The target is a serine/threonine-protein phosphatase from Thermospira aquatica.

Target sequence: MLDVSGHGVGAALVGFHLNFLTQQWIATRPLAEQNHLLEYVKWINAEMEQEYGQMGIFLSGIFGLCDEEKEQLHLISTGSPPPVVQTDSFHTIEIKNSLALGVISPANFSVNTLTTKTWKRIIFFTDGIYEIQTPSKEMLSIPGFLKILDKLEKDGLFSLVNLYNRIAKEYSYRFEDDVTIFMLEKKQ

Starting binder sequence: RRVRFYRFRDSDGDERYVAFLLLSPNITVYLLHYDSDSGEISSARFDADDDEPDADNAELVDEVEAPAAPAAGGLLLFLLVRVRRR

Folding the sequences together gives this model.
């Protein structure tokens, strides 16, 4: 039985399996447009359900395919919070979430297509970053998170490390869960 | 075209896979992870111009040819995945 929740050897084995499956797809199948991303995710879902479904193991995450010529980013989210995009300012974008991978097969997945024409950054994260109680028992919400991003950018201090440090300072370094932040930044 | 696969380990050595199909020369990728058990953070920066990530806990796992990938130089595939249990 695999150990889950992103810990230990069990998570590593599932990760190696996902890596192997992805290499297999890339070697033999197209991955250039949104319907190819959808086919890839459906295939991964079927493989994960077949191998791990009876163990109660599933995957949450986000899959992206960026097409710079068309200035588009295609996203499939399987249990992730809405990402934040920076154009002139930081704002959330509406995405349709899909069921976690490996829960049921076959399944449909929603492809979300975003323009990249005017973006500088896109940030993906787990909900641990902004569902944190303050000493005054207020929670950092999405609007509060966006204010911190805007402040750091205005001050010329924006970085993921500074973002973490700013939040950790305000909440006395007591995150209740793991926090993962993944950011794409357009050069220049 | 070649595709690079990276593995990211947090401070406890737990693995979270970030698979890249192809890093775009026009996009830098950043990752930060906080491990609530240890209280430690780790971070990584991935750039197509670098052979290795600028990171404490990330490593190049594999590199393969992708003959079916488009000729355009801006294609980026990324996965951020967490293993869960019911």
């Amino acid at each position: 039985m695999l150990d889950v929740s992103g810990h230990g050897v069990g998570a590593a084995l599932v990760g190696f399996h996902l890596n192997f499956l992805t290499q297999q797809w890339i070697a033999t199948r197209p991955l250039a447009e949104q319907n190819h991303l959808l086919e890839y995710v459906k295939w991964i879902n079927a493989e994960m359900e077949q191998e791990y479904g009876q163990m109660g193991i599933f995957l949450s995450g986000i899959f992206g395919l960026c097409d710079e010529e068309k200035e588009q980013l295609h996203l499939i989210s399987t249990g992730s919070p809405p990402p934040v995009v920076q154009t002139d300012s930081f704002h959330t974008i509406e995405i349709k979430n899909s069921l976690a991978l490996g829960v049921i097969s076959p399944a449909n997945f929603s492809v979300n297509t975003l323009t990249t024409k005017t973006w500088k950054r896109i940030i993906f994260f787990t909900d641990g970053i902004y569902e944190i109680q303050t000493p005054s028992k207020e929670m950092l919400s999405i609007p509060g998170f966006l204010k911190i991003l805007d402040k750091l950018e205005k001050d010329g201090l924006f970085s993921l490390v500074n973002l973490y440090n700013r939040i950790a300072k305000e909440y006395s370094y007591r995150f209740e869960d793991d926090v993962t932040i993944f950011m794409l930044e357009k050069k220049q | 075209r070649r595709v690079r696969f990276y593995r990211f380990r947090d401070s406890d050595g737990d693995e979270r896979y970030v698979a890249f199909l192809l890093l775009s020369p026009n996009i830098t990728v950043y990752l930060l992870h906080y491990d609530s058990d240890s209280g430690e953070i780790s971070s990584a920066r991935f750039d197509a111009d670098d052979d290795e990530p600028d990171a404490d806990n990330a490593e190049l796992v594999d590199e393969v040819e992708a003959p079916a990938a488009p000729a355009a130089g801006g294609l980026l595939l990324f996965l951020l995945v967490r293993v869960r249990r019911r």

All structures and outcomes described here are computed predictions, and none has been tested experimentally.

## Mutant 1: positions 20 and 84

The first mutant combines F20->L in the binder's second strand with R84->I in its seventh. The original side chains rest on target F182 and F58, respectively. Grafting these mutations onto the starting design leaves its predicted grip essentially unchanged. L20 finds no lasting partner, while I84 moves against target S60 and keeps the backbone hydrogen bond to F58. Strand pairing, which depends little on the side chain, may explain the tolerance. The starting sequence remains the working design.

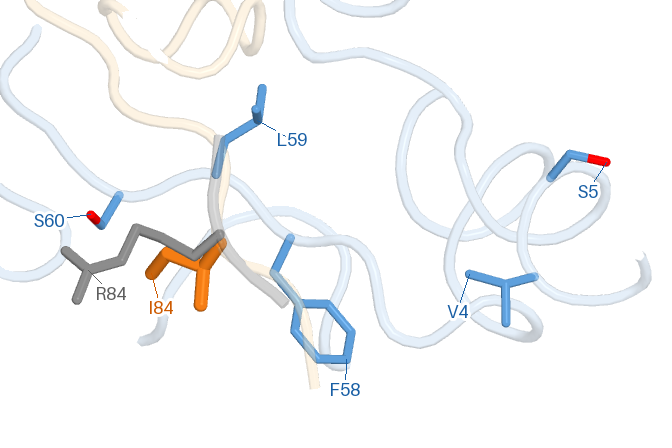
R84->I near target F58, L59 and S60, with the old side chain gray, the new one orange and target residues blue. Dashes in these pictures mark polar contacts in a single prediction; a bond that most other predictions lack is treated as absent in the text.

## Mutant 2: positions 5, 29, 70 and 77

F5->Y alters a first-strand residue lying on target N19, T22, Q23 and I26. It comes with V29->A, beside target F182 and L184; P70->E, in a loop against target A32; and L77->V, against target L31. Predicted affinity shows no real departure from the working design. Y5 retains only N19 and Q23, A29 retains only F182, and E70 loses contact, whereas V77 adds target L65. These nonpolar contacts seem individually modest, or their loss is offset. Nothing is carried forward.

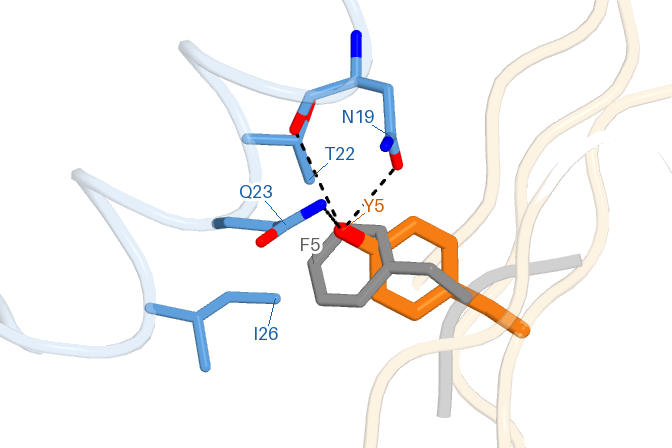
F5->Y beside target N19, T22, Q23 and I26.

## Mutant 3: positions 36, 41, 80 and 83

S36->P removes a loop hydroxyl near target D178, and I41->P changes a fourth-strand residue touching target Y164. In the seventh strand, L80->A and V83->R replace side chains that meet target T180 and F182, and A11, V14 and L59, respectively. For predicted binding, the set is neutral. The binder shifts, however: A80 pairs with target S60 instead of I62, and R83 lies against target M1. The rearrangement may accommodate a charge poorly suited to valine's nonpolar site. The working design is retained.

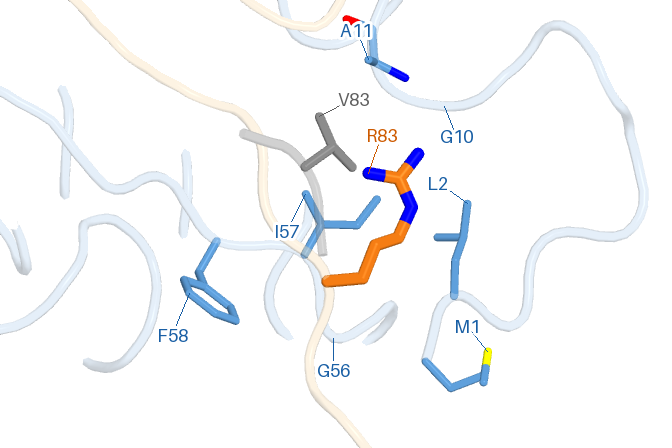
V83->R with target M1, A11, I57 and F58, the old binder superposed on the new pose.

## Mutant 4: positions 37 and 80

D37->E lengthens a loop residue with no persistent target contact, and L80->M replaces the leucine against target T180 and F182. The mutant roughly matches the working design in predicted binding. E37 stays clear of the target. M80 preserves its backbone bond to target I62 and settles among I62, F124 and F125, apparently trading one set of hydrophobic contacts for another. Neither mutation is kept.

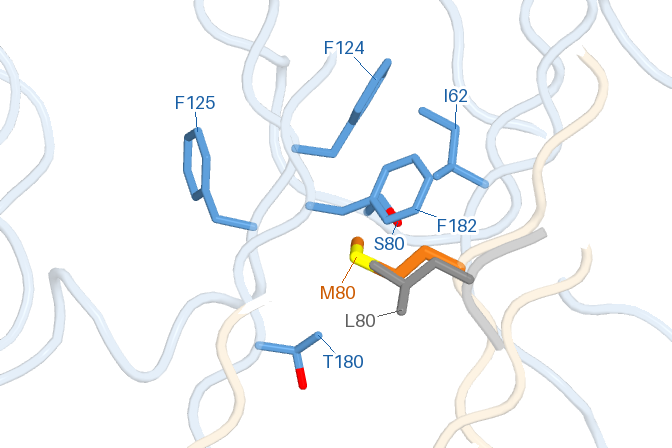
L80->M among target I62, F124, F125, T180 and F182.

## Mutant 5: positions 15, 26, 27 and 68

Three mutations fall in binder loops: E15->D, which grazes target A12; N26->T, hydrogen-bonded to target E68 and K187; and A68->S, against target P30. The fourth, I27->D, replaces a third-strand contact with target L184. Together they produce weaker predicted binding and are discarded. T26 keeps both bonds and S68 bonds to the backbone of target R29, but D27 gives up L184 and places a negative charge near E68. That repulsion is a plausible cause, although it is not isolated.

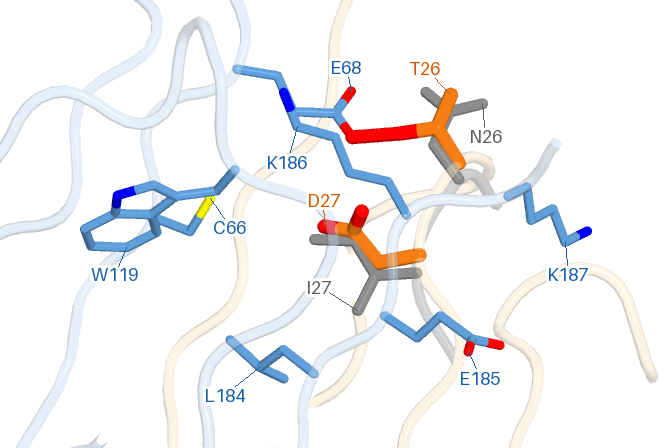
N26->T and I27->D near target E68, L184 and K187.

## Mutant 6: positions 17, 20, 41 and 58

In the second strand, Y17->A removes a ring lying on target G15, F16 and N19, and F20->H replaces the ring on target F182. I41->L, beside target Y164, and A58->V, away from the interface, complete the set. Introducing all four improves the predicted grip, and this mutant becomes the working design.

A17 makes no stable contact, L41 stays on Y164 and V58 remains uninvolved. H20 now lies against L18, N19 and T22 of a target helix, hydrogen-bonding to the last two, while binder L21 takes up F182. Histidine offers both a flat ring and polar nitrogens, which plausibly suits this partly polar surface, though the gain belongs to the whole set.

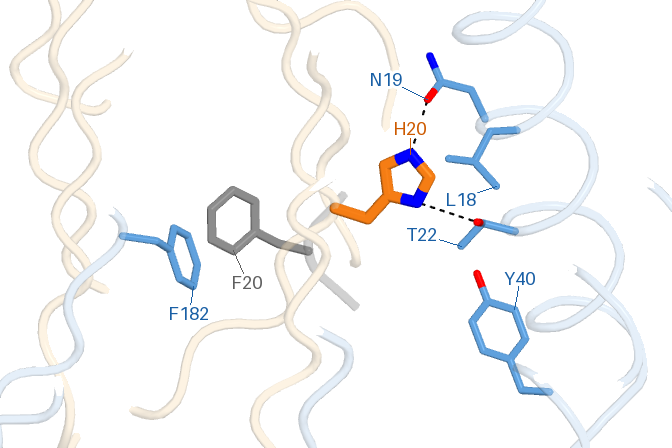
F20->H with target L18, N19, T22 and F182.

## Mutant 7: positions 21 and 66

L21->I changes the second-strand residue on target F182, and A66->N enlarges a loop residue that just reaches target I26. Predicted affinity declines, so the pair is dropped. I21 still meets F182, and N66 lies more fully against I26. An amide beside a hydrocarbon side chain may be unfavorable, or position 21 may prefer leucine's shape, but the contacts do not settle the matter.

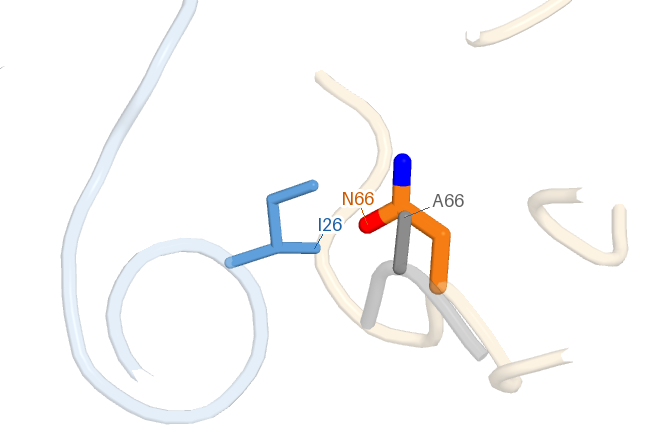
A66->N next to target I26.

## Mutant 8: positions 21, 32, 41 and 84

L21->A shortens the side chain on target F182, and L32->F enlarges a third-strand residue set among target L160, V161, Y164 and I181. L41->I and R84->L alter contacts with target Y164 and F58. The combination is predicted to be detrimental and is not adopted. F32, I41 and L84 keep their partners, but A21 scarcely reaches F182, and binder H20 loses target L18 and its bond to T22. Loosening around the second strand may account for the decline.

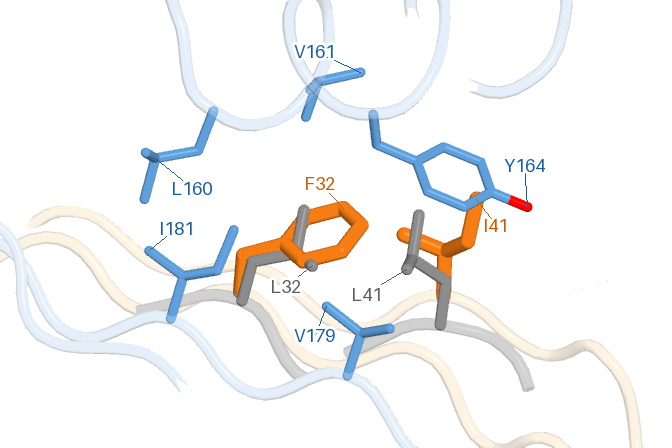
L32->F and L41->I against target L160, V161, Y164 and I181.

## Mutant 9: positions 47 and 78

D47->E extends a fourth-strand residue salt-bridged to target K187. F78->M replaces a seventh-strand ring that, in the current model, only brushes target I62 and F63. Modelled binding is on a par with the working design, which stays in place. E47 keeps the salt bridge, although binder D49 loses its own, and M78 is as loosely engaged as its predecessor. Conserving charge at one site and hydrophobicity at the other probably explains the similarity.

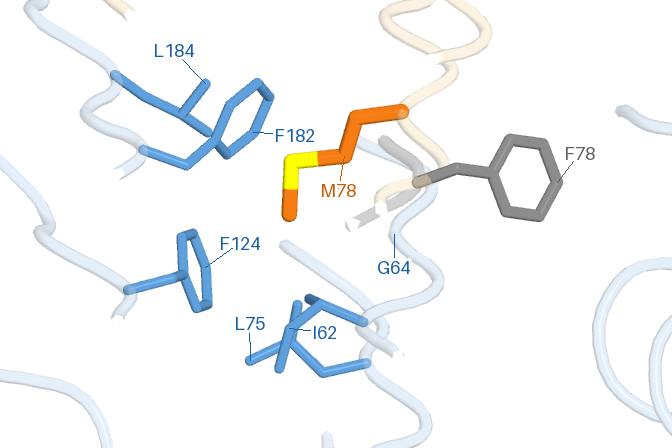
F78->M with target I62, F124, F182 and L184, the old binder superposed on the new pose.

## Mutant 10: positions 62, 64, 75 and 85

In the sixth strand, D62->E alters a hydrogen-bond partner of target Q23, and V64->T adds a hydroxyl beside Q23 and I26. In the seventh, L75->E and R85->Q replace residues in light contact with target L65 and C66, and with M55, respectively. The expected result is weaker binding, and the set is rejected. E62 keeps its bond, while E75 and Q85 gain backbone contacts. However, T64 loses I26 and E75 sits close to target E68. As in mutant 5, an acid near E68 is a likely liability.

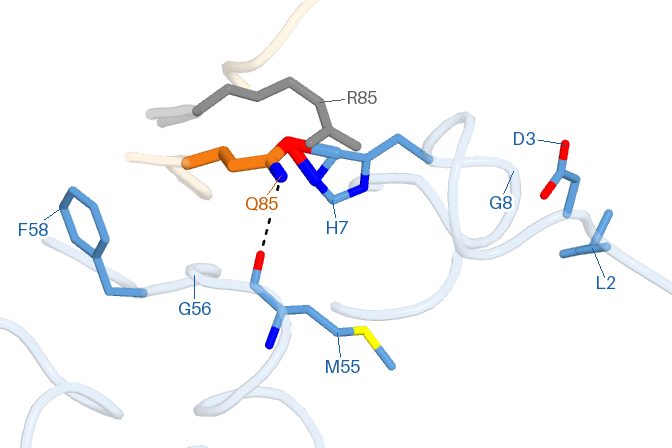
R85->Q near target M55, G56 and F58.

## Mutant 11: positions 81 and 84

V81->E and R84->Y both lie in the seventh strand, where the valine skims target S60 and the arginine covers target F58. Adding them leaves the predicted grip about the same. E81 rests on target L59, and Y84 spans I57 and F58. Position 84 again seems permissive, perhaps because many side chains offer enough hydrocarbon to cover F58. The working design is unchanged.

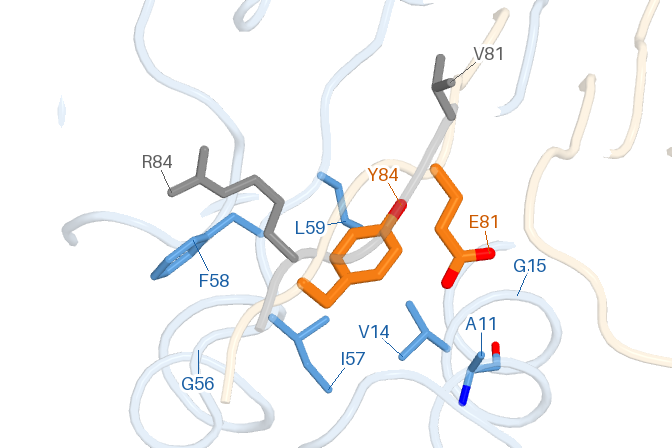
V81->E and R84->Y beside target I57, F58 and L59.

## Mutant 12: positions 30 and 41

Y30->N replaces a third-strand tyrosine that lies across target L160, M183 and E185 and hydrogen-bonds to E185. L41->W enlarges the residue on target Y164. Predicted affinity falls, and neither mutation is retained. N30 keeps its backbone pairing with M183 but no longer reaches E185. W41 adds target V161, while binder L32 loses target I181. Either the missing tyrosine or crowding by tryptophan could be responsible.

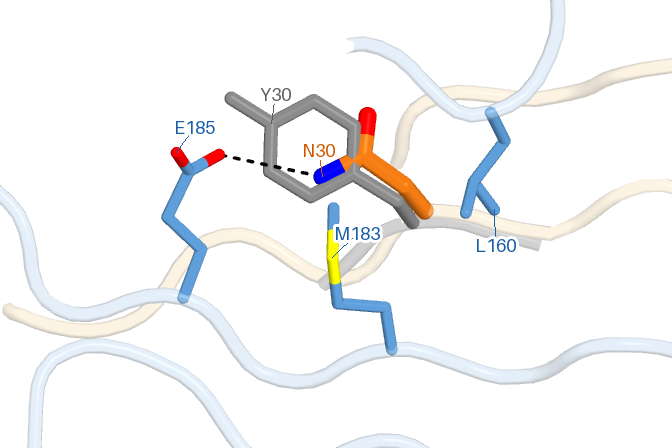
Y30->N with target L160, M183 and E185.

## Mutant 13: positions 66 and 79

A66->V changes the loop residue at the edge of target I26, and L79->I changes a seventh-strand residue in marginal contact with target I62. The pair is beneficial for predicted binding and enters the working design. V66 still only grazes I26, whereas I79 fits against target Y40 and F63. Isoleucine's beta-branched side chain favors strand geometry and may present a better surface to these rings, although valine could also contribute.

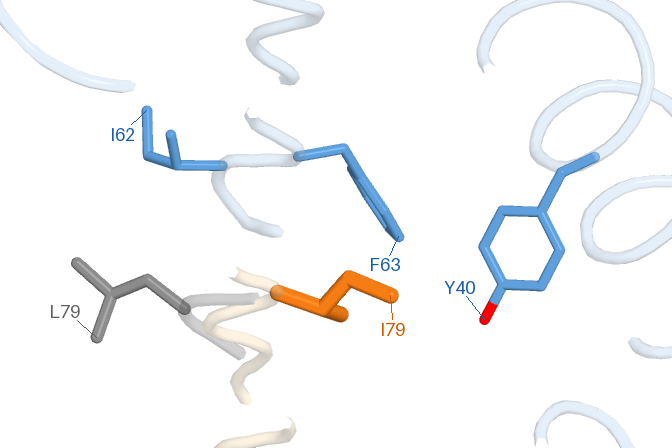
L79->I with target Y40, I62 and F63, the old binder superposed on the new pose.

## Mutant 14: positions 25, 47, 78 and 83

P25->E and D47->W alter a backbone bond partner and a salt-bridge partner of target K187. F78->W enlarges a ring now enclosed by target I62, G64, L73, L75, F124, F182 and L184, and V83->W replaces the valine on target A11, V14 and L59. Predicted binding falls far below that of the working design, and all four are abandoned.

E25 keeps its backbone bond, but the K187 salt bridges from binder positions 47 and 49 disappear. W78 leaves the pocket for target L18 and F63, and W83 has no persistent partner. Tryptophan appears too bulky for these seventh-strand sites, and the lost charge pairs may compound the damage.

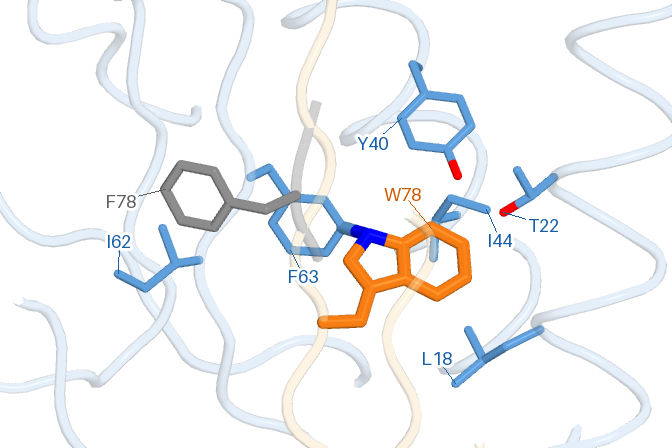
F78->W with target L18, I62 and F63, the old binder superposed on the new pose.

## Mutant 15: positions 20, 33, 36 and 70

H20->F replaces the histidine bonded to target N19 and T22, and H33->R replaces a third-strand histidine bonded to target T180. In the loops, S36->P changes the serine bonded to target D178, and P70->S a residue now free of the target. The outcome is weaker predicted binding, so none is kept. F20 covers the helix without hydrogen bonds, R33 exchanges T180 for a salt bridge with D178, and P36 bonds through its backbone to target R174 instead of D178. The lost hydrogen bonds probably outweigh the new interactions.

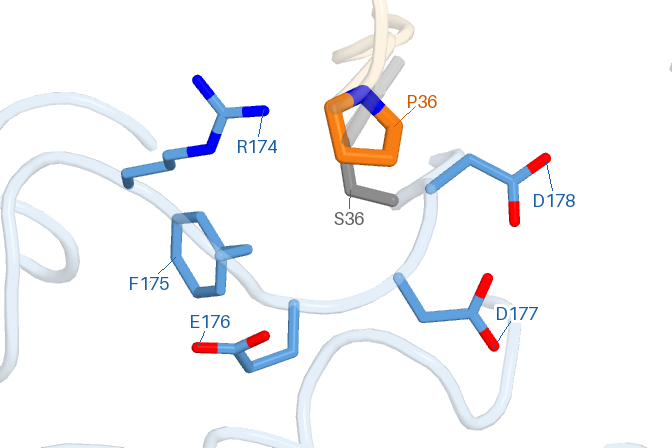
S36->P beside target R174, D177 and D178.

## Mutant 16: positions 20 and 76

H20->M again changes the partner of target L18, N19 and T22. L76->V shortens a seventh-strand residue touching target C66 and L184. Making both substitutions greatly loosens the predicted grip, and the working design stands. M20 touches the same helix residues but loses both hydrogen bonds, while V76 keeps C66 and loses L184. The result supports a role for histidine's polarity, though the shorter valine may share the responsibility.

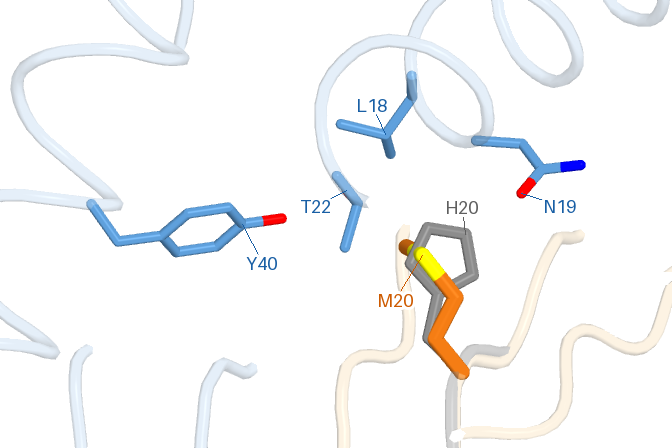
H20->M against target L18, N19 and T22.

## Mutant 17: positions 14, 71, 79 and 83

D14->N neutralizes a loop residue bonded to the backbone of target A11 and A12, and A71->S changes a loop residue without a regular partner. I79->L restores leucine beside target Y40 and F63, and V83->F enlarges the contact with target A11, V14 and L59. Predicted affinity decreases, and the mutations are set aside. N14 loses its bonds, plausibly because a carboxylate better accepts hydrogen bonds from backbone amides, and L79 loses Y40. F83 adds target V4 and G15, but binder R85 loses target V9 and I57, suggesting displacement by the larger ring.

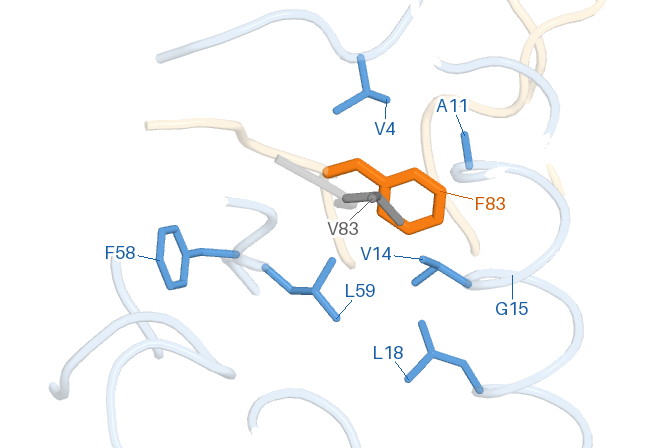
V83->F among target V4, A11, V14, G15 and L59.

## The final design and the target's preferences

The best design is mutant 13, which carries Y17->A, F20->H, I41->L, A58->V, A66->V and L79->I. It is predicted to bind far better than the starting design, with a confidently modelled interface.

Final binder sequence: RRVRFYRFRDSDGDERAVAHLLLSPNITVYLLHYDSDSGELSSARFDADDDEPDADNVELVDEVEVPAAPAAGGLLLFILVRVRRR

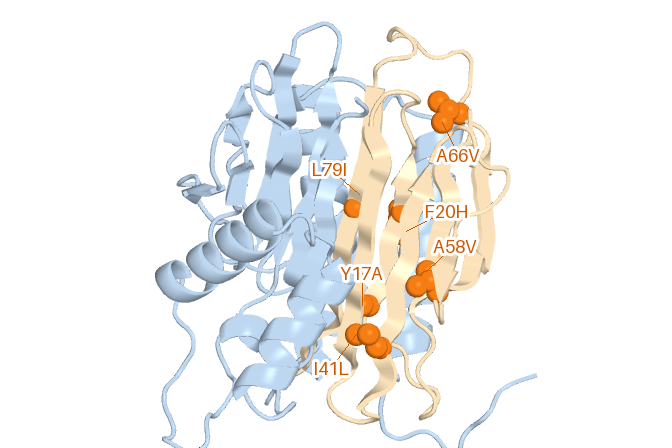
The final complex, with the target pale blue, the binder pale orange and side chains that differ from the start as orange spheres.

The predictions favor a binder whose third and seventh strands pair with target strands, along V179 to E185 and F58 to C66. On the third, they favor a hydrophobic residue at 27, tyrosine at 30 and leucine at 32. On the seventh, they favor leucine at 76, phenylalanine in the pocket at 78, isoleucine at 79 and a compact valine at 83, while positions 80 and 84 tolerate more variety. Elsewhere on the binder, they favor histidine at 20 for target N19 and T22, leucine at 21 for target F182, aspartate at 14 for the backbone of target A11 and A12, and an acid at 47 for target K187.

They disfavor new acids near target E68, tryptophan at binder positions 78 and 83, and nonpolar replacements for binder H20. Because every mutant combines mutations, each of these preferences is an inference from combined effects.